A glutamine in a helix of the target, a DUF3263 domain-containing protein from Actinomycetes, touches both chains of the starting antibody Fv. Every structure and binding outcome here is computed, and none is measured.

Target sequence: MLTDDERALLAFERQWWRYAASKEDAIRVQFDMNATRYYQKLNTLLDKPDAMAEDPALVRRLQRVADSRSRARHQRGKRV

Starting design: VH: QVQLQESGPGLVKPSETLSLTCTVSGFSISDAAIHWVRQAPGKGLEWLGVITNNGKGYYNTPFTSRLTISVDTSKNQFSLKLSSVTAADTAVYYCARNRAMYFRHWGQGTLVTVSS VL: EIVLTQSPDFQSVTPKEKVTITCRASQSVEFALHWYQQKPDQSPKLLIKHASSLESGIPSRFSGSGSGTDFTLTINSLEAEDAATYYCQQFHLIFNTFGQGTKLEIK

Structure prediction before any mutation:
Amino acid sequence: MLTDDERALLAFERQWWRYAASKEDAIRVQFDMNATRYYQKLNTLLDKPDAMAEDPALVRRLQRVADSRSRARHQRGKRV
Amino acid sequence: QVQLQESGPGLVKPSETLSLTCTVSGFSISDAAIHWVRQAPGKGLEWLGVITNNGKGYYNTPFTSRLTISVDTSKNQFSLKLSSVTAADTAVYYCARNRAMYFRHWGQGTLVTVSS
Amino acid sequence: EIVLTQSPDFQSVTPKEKVTITCRASQSVEFALHWYQQKPDQSPKLLIKHASSLESGIPSRFSGSGSGTDFTLTINSLEAEDAATYYCQQFHLIFNTFGQGTKLEIK
Repeated sequence: MLTDDERALLAFERQWWRYAASKEDAIRVQFDMNATRYYQKLNTLLDKPDAMAEDPALVRRLQRVADSRSRARHQRGKRV
Repeated sequence: QVQLQESGPGLVKPSETLSLTCTVSGFSISDAAIHWVRQAPGKGLEWLGVITNNGKGYYNTPFTSRLTISVDTSKNQFSLKLSSVTAADTAVYYCARNRAMYFRHWGQGTLVTVSS
Repeated sequence: EIVLTQSPDFQSVTPKEKVTITCRASQSVEFALHWYQQKPDQSPKLLIKHASSLESGIPSRFSGSGSGTDFTLTINSLEAEDAATYYCQQFHLIFNTFGQGTKLEIK
């Protein structure tokens, strides 16, 4: 089960672009954290099965961006 | 520990500029967003605006022409300036830090009275 | 702009009674609605976050419920110390608003 803070991250990812010209600014305002820490939390969340259950379409899109499968092909052959 | 402290003059004359400072500690000011909220005597809470790390302020609609929020990272200070004040701007002014869409930490508030 | 409307504006209640305060949003805020308690001459104090999550250190007699546009704060057995003004608050992508407040007095 996702925590309330984790659900807030997914909700933000669904709609931040409607209201903010800068995602980094919106992250600081919304979550009181810098972009580096935000993406660490987001990437951890995207690995949770409960995130996929909450919003599969969103999670799949975010995973594609985060994973960059072309980058994985250039690294030591490890599967993610 | 996270601490916020508002300071400024208690009395401001009509038509002048109200100027307040929020001094903070216990967190990195360069990564934080600080909100300003006010409360007129006997009235409810009113959100004024917020400033982000890159110095961009976001203001509640009624205040977009009069309100400036700024940051001085060398002094761990956030500032609020409200121009052209009237008696309607008499209020307790709070600075607050949000965490995940809610305000856990508030300053104690400072009363500003607009009077001749 | 999202407007939050609380009900009632004022209520006089007897200790041990169950008290219910409502907050209605003009458009959906999903679960991003928070409740604060404010006593005279004090800063607001966070009670409930994300509609239903009790803040650490807050007595279990406080609870919150709702989602979307309709939210409720409940005090299940009112104590004299619960005399205060209560505010709901939403935070919609940078901009946030407060309800107008509900003042509770103890009879």

That glutamine is target Q30. Antibody residues are marked heavy or light and numbered sequentially along each chain. Each design is built on, and compared with, the best so far, called the template.

Q: Does heavy Y58K with light I94L enhance binding?

A: No, it reduces predicted binding. In the template, heavy Y58 in CDR-H2 hydrogen-bonds to target D25, and light I94 in CDR-L3 rests against target A26 and V29. The variant cannot be placed reliably, and neither substitution can be blamed alone.

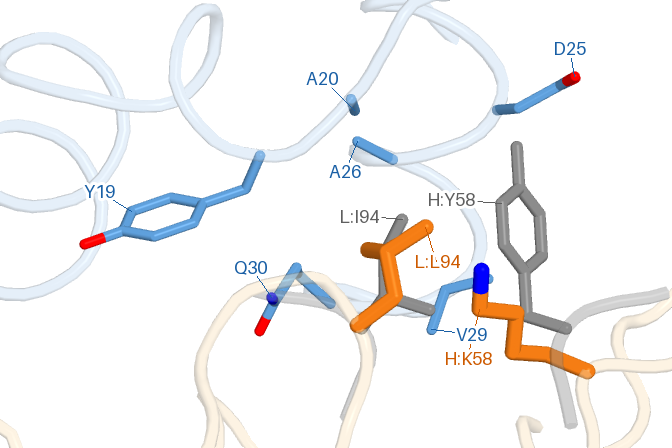
Heavy Y58K and light I94L near target Y19, D25, A26 and V29, with old side chains gray, new ones orange and target residues blue. In every panel, a dashed line is a polar contact in that particular model; only those that persist from model to model count as bonds in the text.

Q: If you try heavy A100V, what do you anticipate?

A: A predicted improvement, making this the template. The CDR-H3 alanine only grazes target D5, Q30 and F31, whereas valine settles against D5 and F31. Its extra methyl groups probably fill spare room.

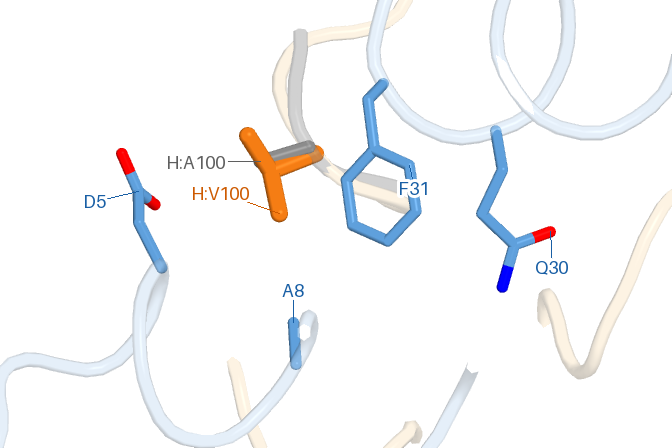
Heavy A100V beside target D5, A8, Q30 and F31.

Q: Is heavy Y58K with light K49W a better binder than the template?

A: No, it is predicted to be far poorer. Heavy Y58 meets target D25 and V29, while framework residue light K49 brushes target D4. No dependable pose emerges for their replacements. Both designs containing heavy Y58K decline, which casts suspicion on that lysine without isolating it.

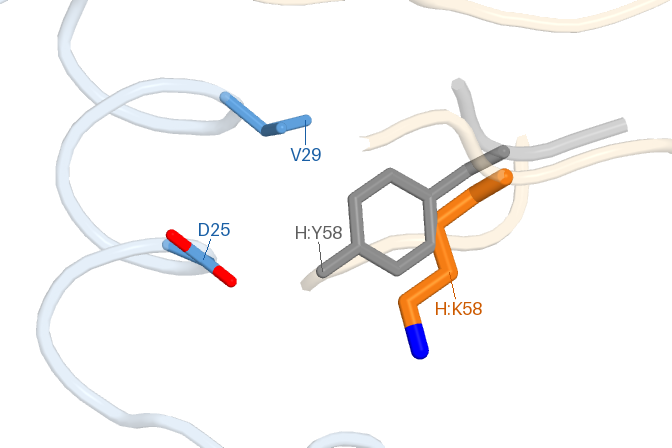
Heavy Y58K beside target D25 and V29.

Q: Does light E30L enhance binding?

A: No, modelled binding weakens. The CDR-L1 glutamate forms a salt bridge with target R14, while leucine leans on target A11. That small nonpolar contact apparently cannot replace the charge pair.

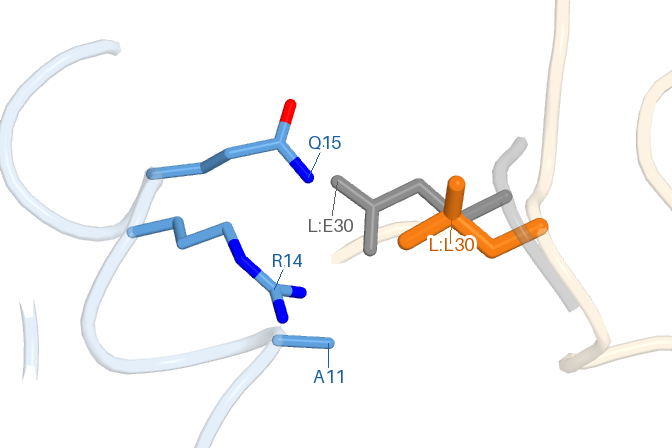
Light E30L beside target A11, R14 and Q15.

Q: What would you expect from heavy N98P?

A: Essentially no predicted change, so the template stays. The CDR-H3 asparagine hydrogen-bonds to the backbone of target V29 and Q30, whereas proline, which cannot donate such bonds, makes no lasting contact. The contacts do not explain why this costs so little.

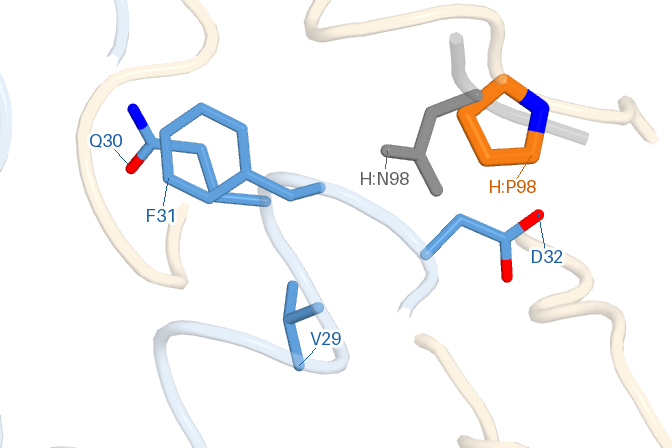
Heavy N98P beside target V29, Q30, F31 and D32.

Q: Could you check whether heavy D31E beats the template?

A: They are computed to be on par. The CDR-H1 aspartate sits loosely near target R28 and D32 through N34. The longer glutamate hydrogen-bonds to N34, but heavy M101 loses contact with target A8, perhaps offsetting the gain.

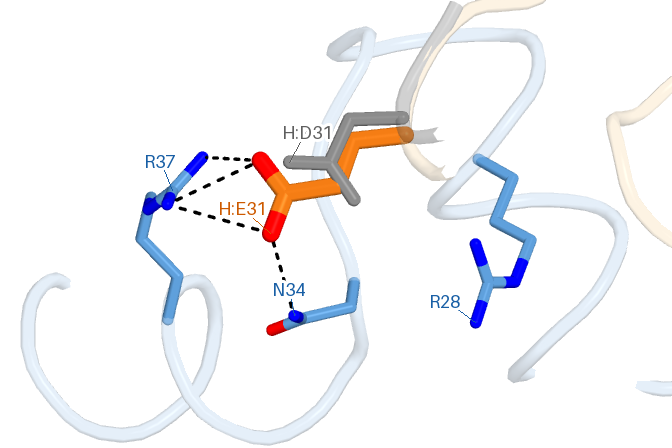
Heavy D31E beside target R28, N34 and R37.

Q: Does heavy D31Q with light F31Y enhance binding?

A: No, predicted binding is unaltered. Heavy Q31 remains as peripheral as the aspartate. In CDR-L1, light F31 lies against target R7 and A8, and tyrosine retains the R7 contact, so the two rings seem to serve similarly.

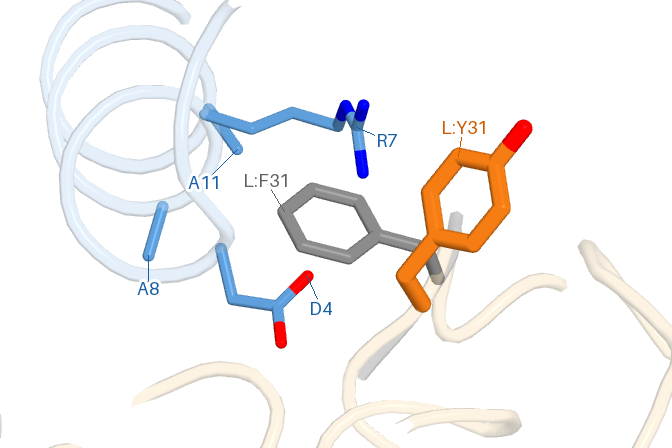
Light F31Y beside target D4, R7, A8 and A11.

Q: If you combine heavy M101S and light F31V, what do you anticipate?

A: A predicted decline. Heavy M101 in CDR-H3 fits against target A8 and Q30 and shares a backbone hydrogen bond with Q30, while light F31 covers target R7 and A8. Shrinking both may remove useful packing, but the variant's position is too uncertain to tell.

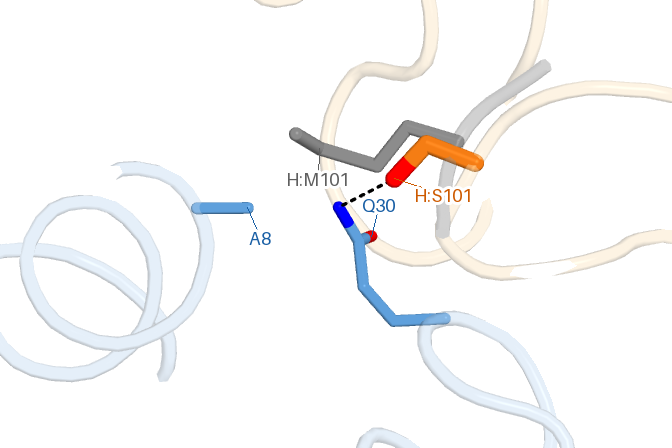
Heavy M101S beside target A8 and Q30.

Q: Is the heavy N54T version better than the template?

A: Yes, it is the better predicted binder and is carried forward. Asparagine and threonine both merely skim target D25 from CDR-H2, so the contacts leave the gain unexplained.

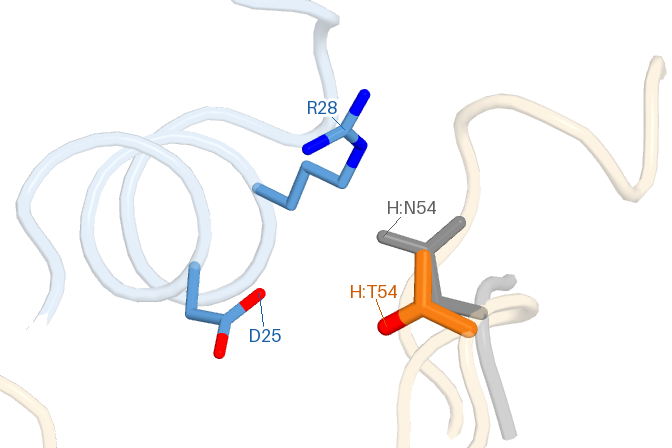
Heavy N54T beside target D25 and R28.

Q: Does heavy R104A enhance binding?

A: No, modelled binding is about the same. Neither side chain holds a contact with the target from this CDR-H3 position. Light L93 gains contact with target W16, without evident benefit.

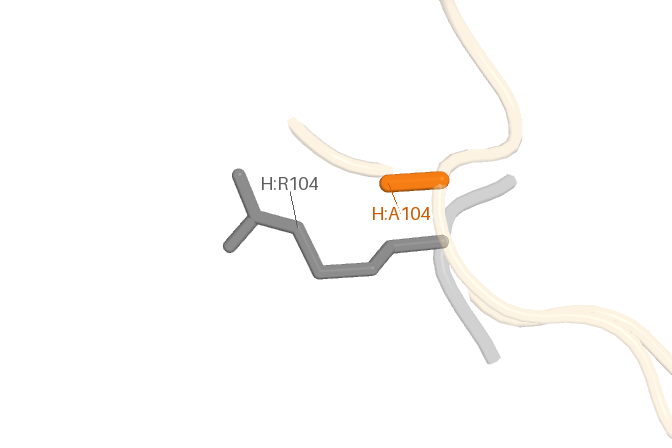
Heavy R104A, with no target residue near enough to draw.

Q: What do you expect from heavy N53G with light F31R?

A: A predicted improvement, and both join the template. Light R31 trades the ring's contact with target R7 for a salt bridge to target D4. In CDR-H2, glycine gives up the asparagine's faint touch on target R28, and neighbouring heavy T54 now rests against R28. The charge pair, a freer loop or both could be responsible.

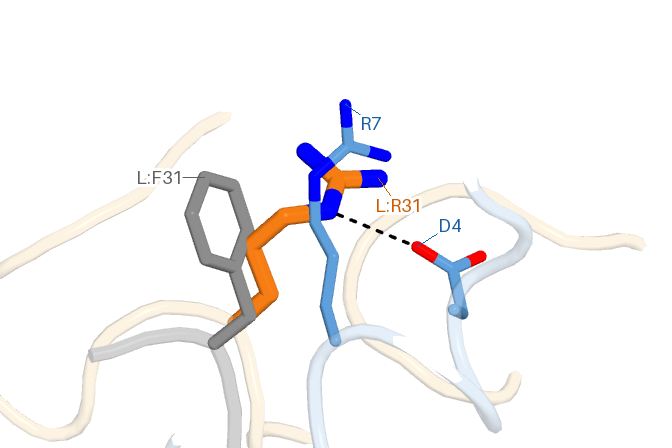
Light F31R beside target D4 and R7.

Q: Could you check whether heavy K56Q with light L93F outdoes the template?

A: They are predicted to be on par, so neither substitution is kept. Heavy Q56 meets target D25 as the lysine does. Light F93 adds target A11 to the leucine's contacts with F12, Q15 and Y19. Heavy A33 also reaches target V29, but light F91 loses a backbone hydrogen bond to target Q30, possibly cancelling the extra packing.

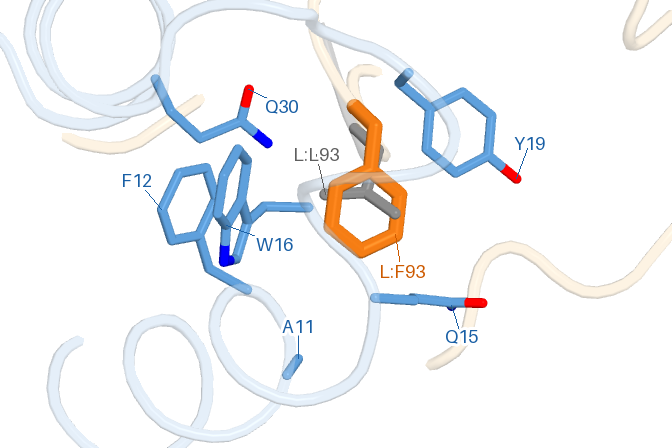
Light L93F among target A11, F12, Q15, W16, Y19 and Q30.

Q: Does light H92L with light F95P enhance binding?

A: Yes, it enhances predicted binding, and this CDR-L3 pair enters the template. Light L92 keeps the backbone hydrogen bond to target Q30 and adds contact with target Q15. Light P95 gives up the ring's contact with target Y19 but may stiffen the loop.

Elsewhere, heavy D31 gains a backbone bond with target M33, heavy Y58 reaches target A21, and light E30 reaches target A11. Packing is lost between heavy M101 and target Q30 and between light L93 and target F12, as is light R31's salt bridge. The interface seems to resettle, and neither substitution earns sole credit.

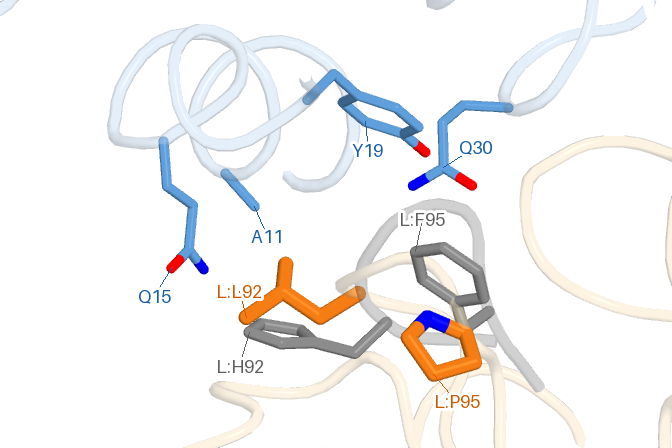
Light H92L and F95P near target A11, Q15, Y19 and Q30.

Q: If you try heavy Y58L with heavy N98P, what do you anticipate?

A: Essentially no computed change. Heavy L58 keeps contact with target A21 but not V29, and proline again forfeits the asparagine's hydrogen bonds. In possible compensation, heavy H35 bonds to the target V29 backbone, heavy R97 presses against target D32, and heavy M101 reaches target F12.

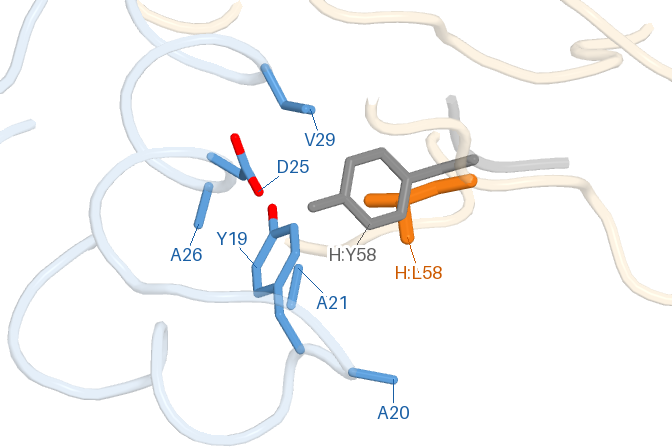
Heavy Y58L near target Y19, A21, D25 and V29.

Q: Is heavy I29V with heavy N98P a better binder than the template?

A: No, they are modelled as on par. Heavy position 29 makes no lasting target contact with either side chain. Proline only brushes the target, and the same new contacts appear at heavy H35, R97 and M101, suggesting an adjustment to it. Meanwhile heavy Y58, heavy M101 and light F91 lose their packing against target A21, A8 and V29, respectively.

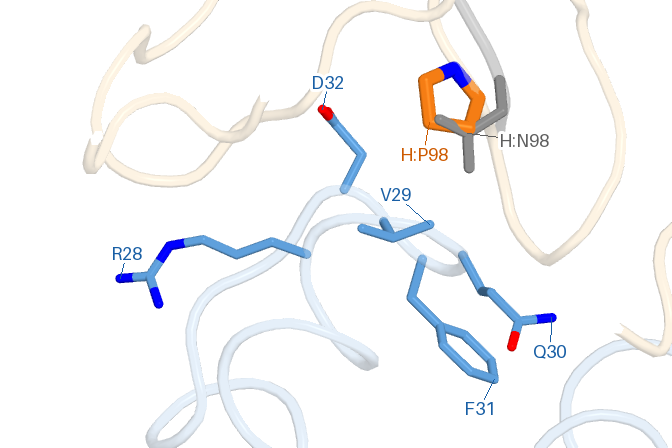
Heavy N98P beside target R28, V29, Q30, F31 and D32.

Q: Does heavy M101I with light E30Y enhance binding?

A: No, it greatly reduces predicted binding. Heavy I101 touches target A8, Q30 and F31 but lacks methionine's backbone hydrogen bond with Q30. Light Y30 lies against target R14, without the salt bridge or the A11 contact. Either lost polar link may matter, and a new backbone bond from heavy A33 to target D32 does not rescue the design.

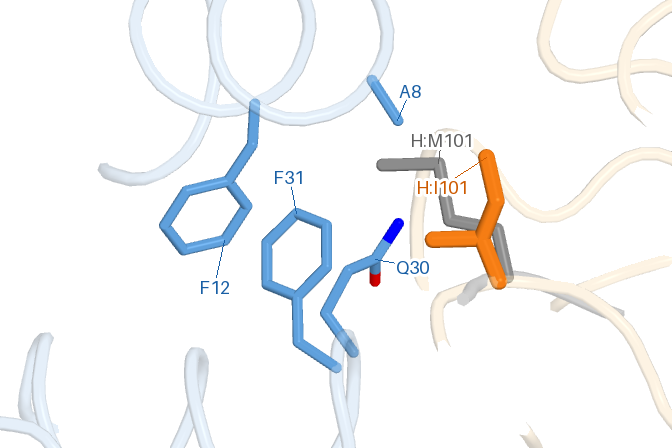
Heavy M101I beside target A8, F12, Q30 and F31.

The best design overall carries heavy N53G, N54T and A100V with light F31R, H92L and F95P. It is predicted to bind far better than the start, with moderate confidence in the modelled interface.

Final design: VH: QVQLQESGPGLVKPSETLSLTCTVSGFSISDAAIHWVRQAPGKGLEWLGVITGTGKGYYNTPFTSRLTISVDTSKNQFSLKLSSVTAADTAVYYCARNRVMYFRHWGQGTLVTVSS VL: EIVLTQSPDFQSVTPKEKVTITCRASQSVERALHWYQQKPDQSPKLLIKHASSLESGIPSRFSGSGSGTDFTLTINSLEAEDAATYYCQQFLLIPNTFGQGTKLEIK

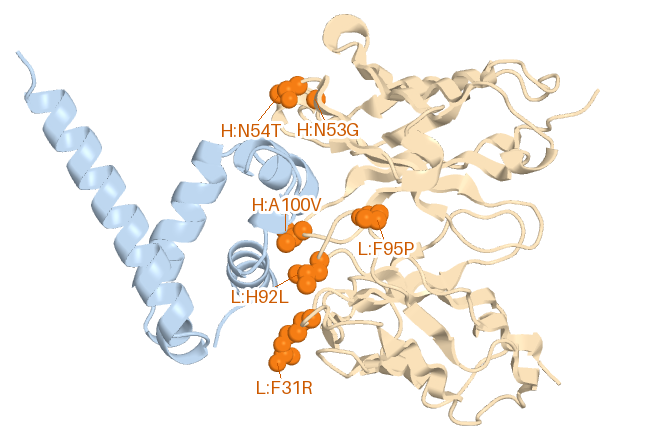
The final complex, with the target pale blue, the binder pale orange and side chains that differ from the start as orange spheres.

The predictions favor a binder that surrounds target V29 and Q30, with backbone hydrogen bonds to Q30 from heavy M101, light F91 and light L92, and nonpolar contacts to V29 from heavy V50, heavy Y58 and light I94. They favor valine over alanine at heavy 100, beside target F31, and an acid at light 30, facing target R14. Heavy R97 and R99 pair with target D32, though neither is varied.

Threonine is preferred at heavy 54, while heavy G53 with light R31, and light L92 with P95, are supported only as pairs. Light R31 ends near the like-charged target R7, so its salt bridge is not dependable. Heavy positions 31 and 98 tolerate the replacements tried. The predictions argue against removing the charge at light 30 and, on evidence from paired substitutions only, against lysine at heavy 58 or a small or branched replacement for heavy M101.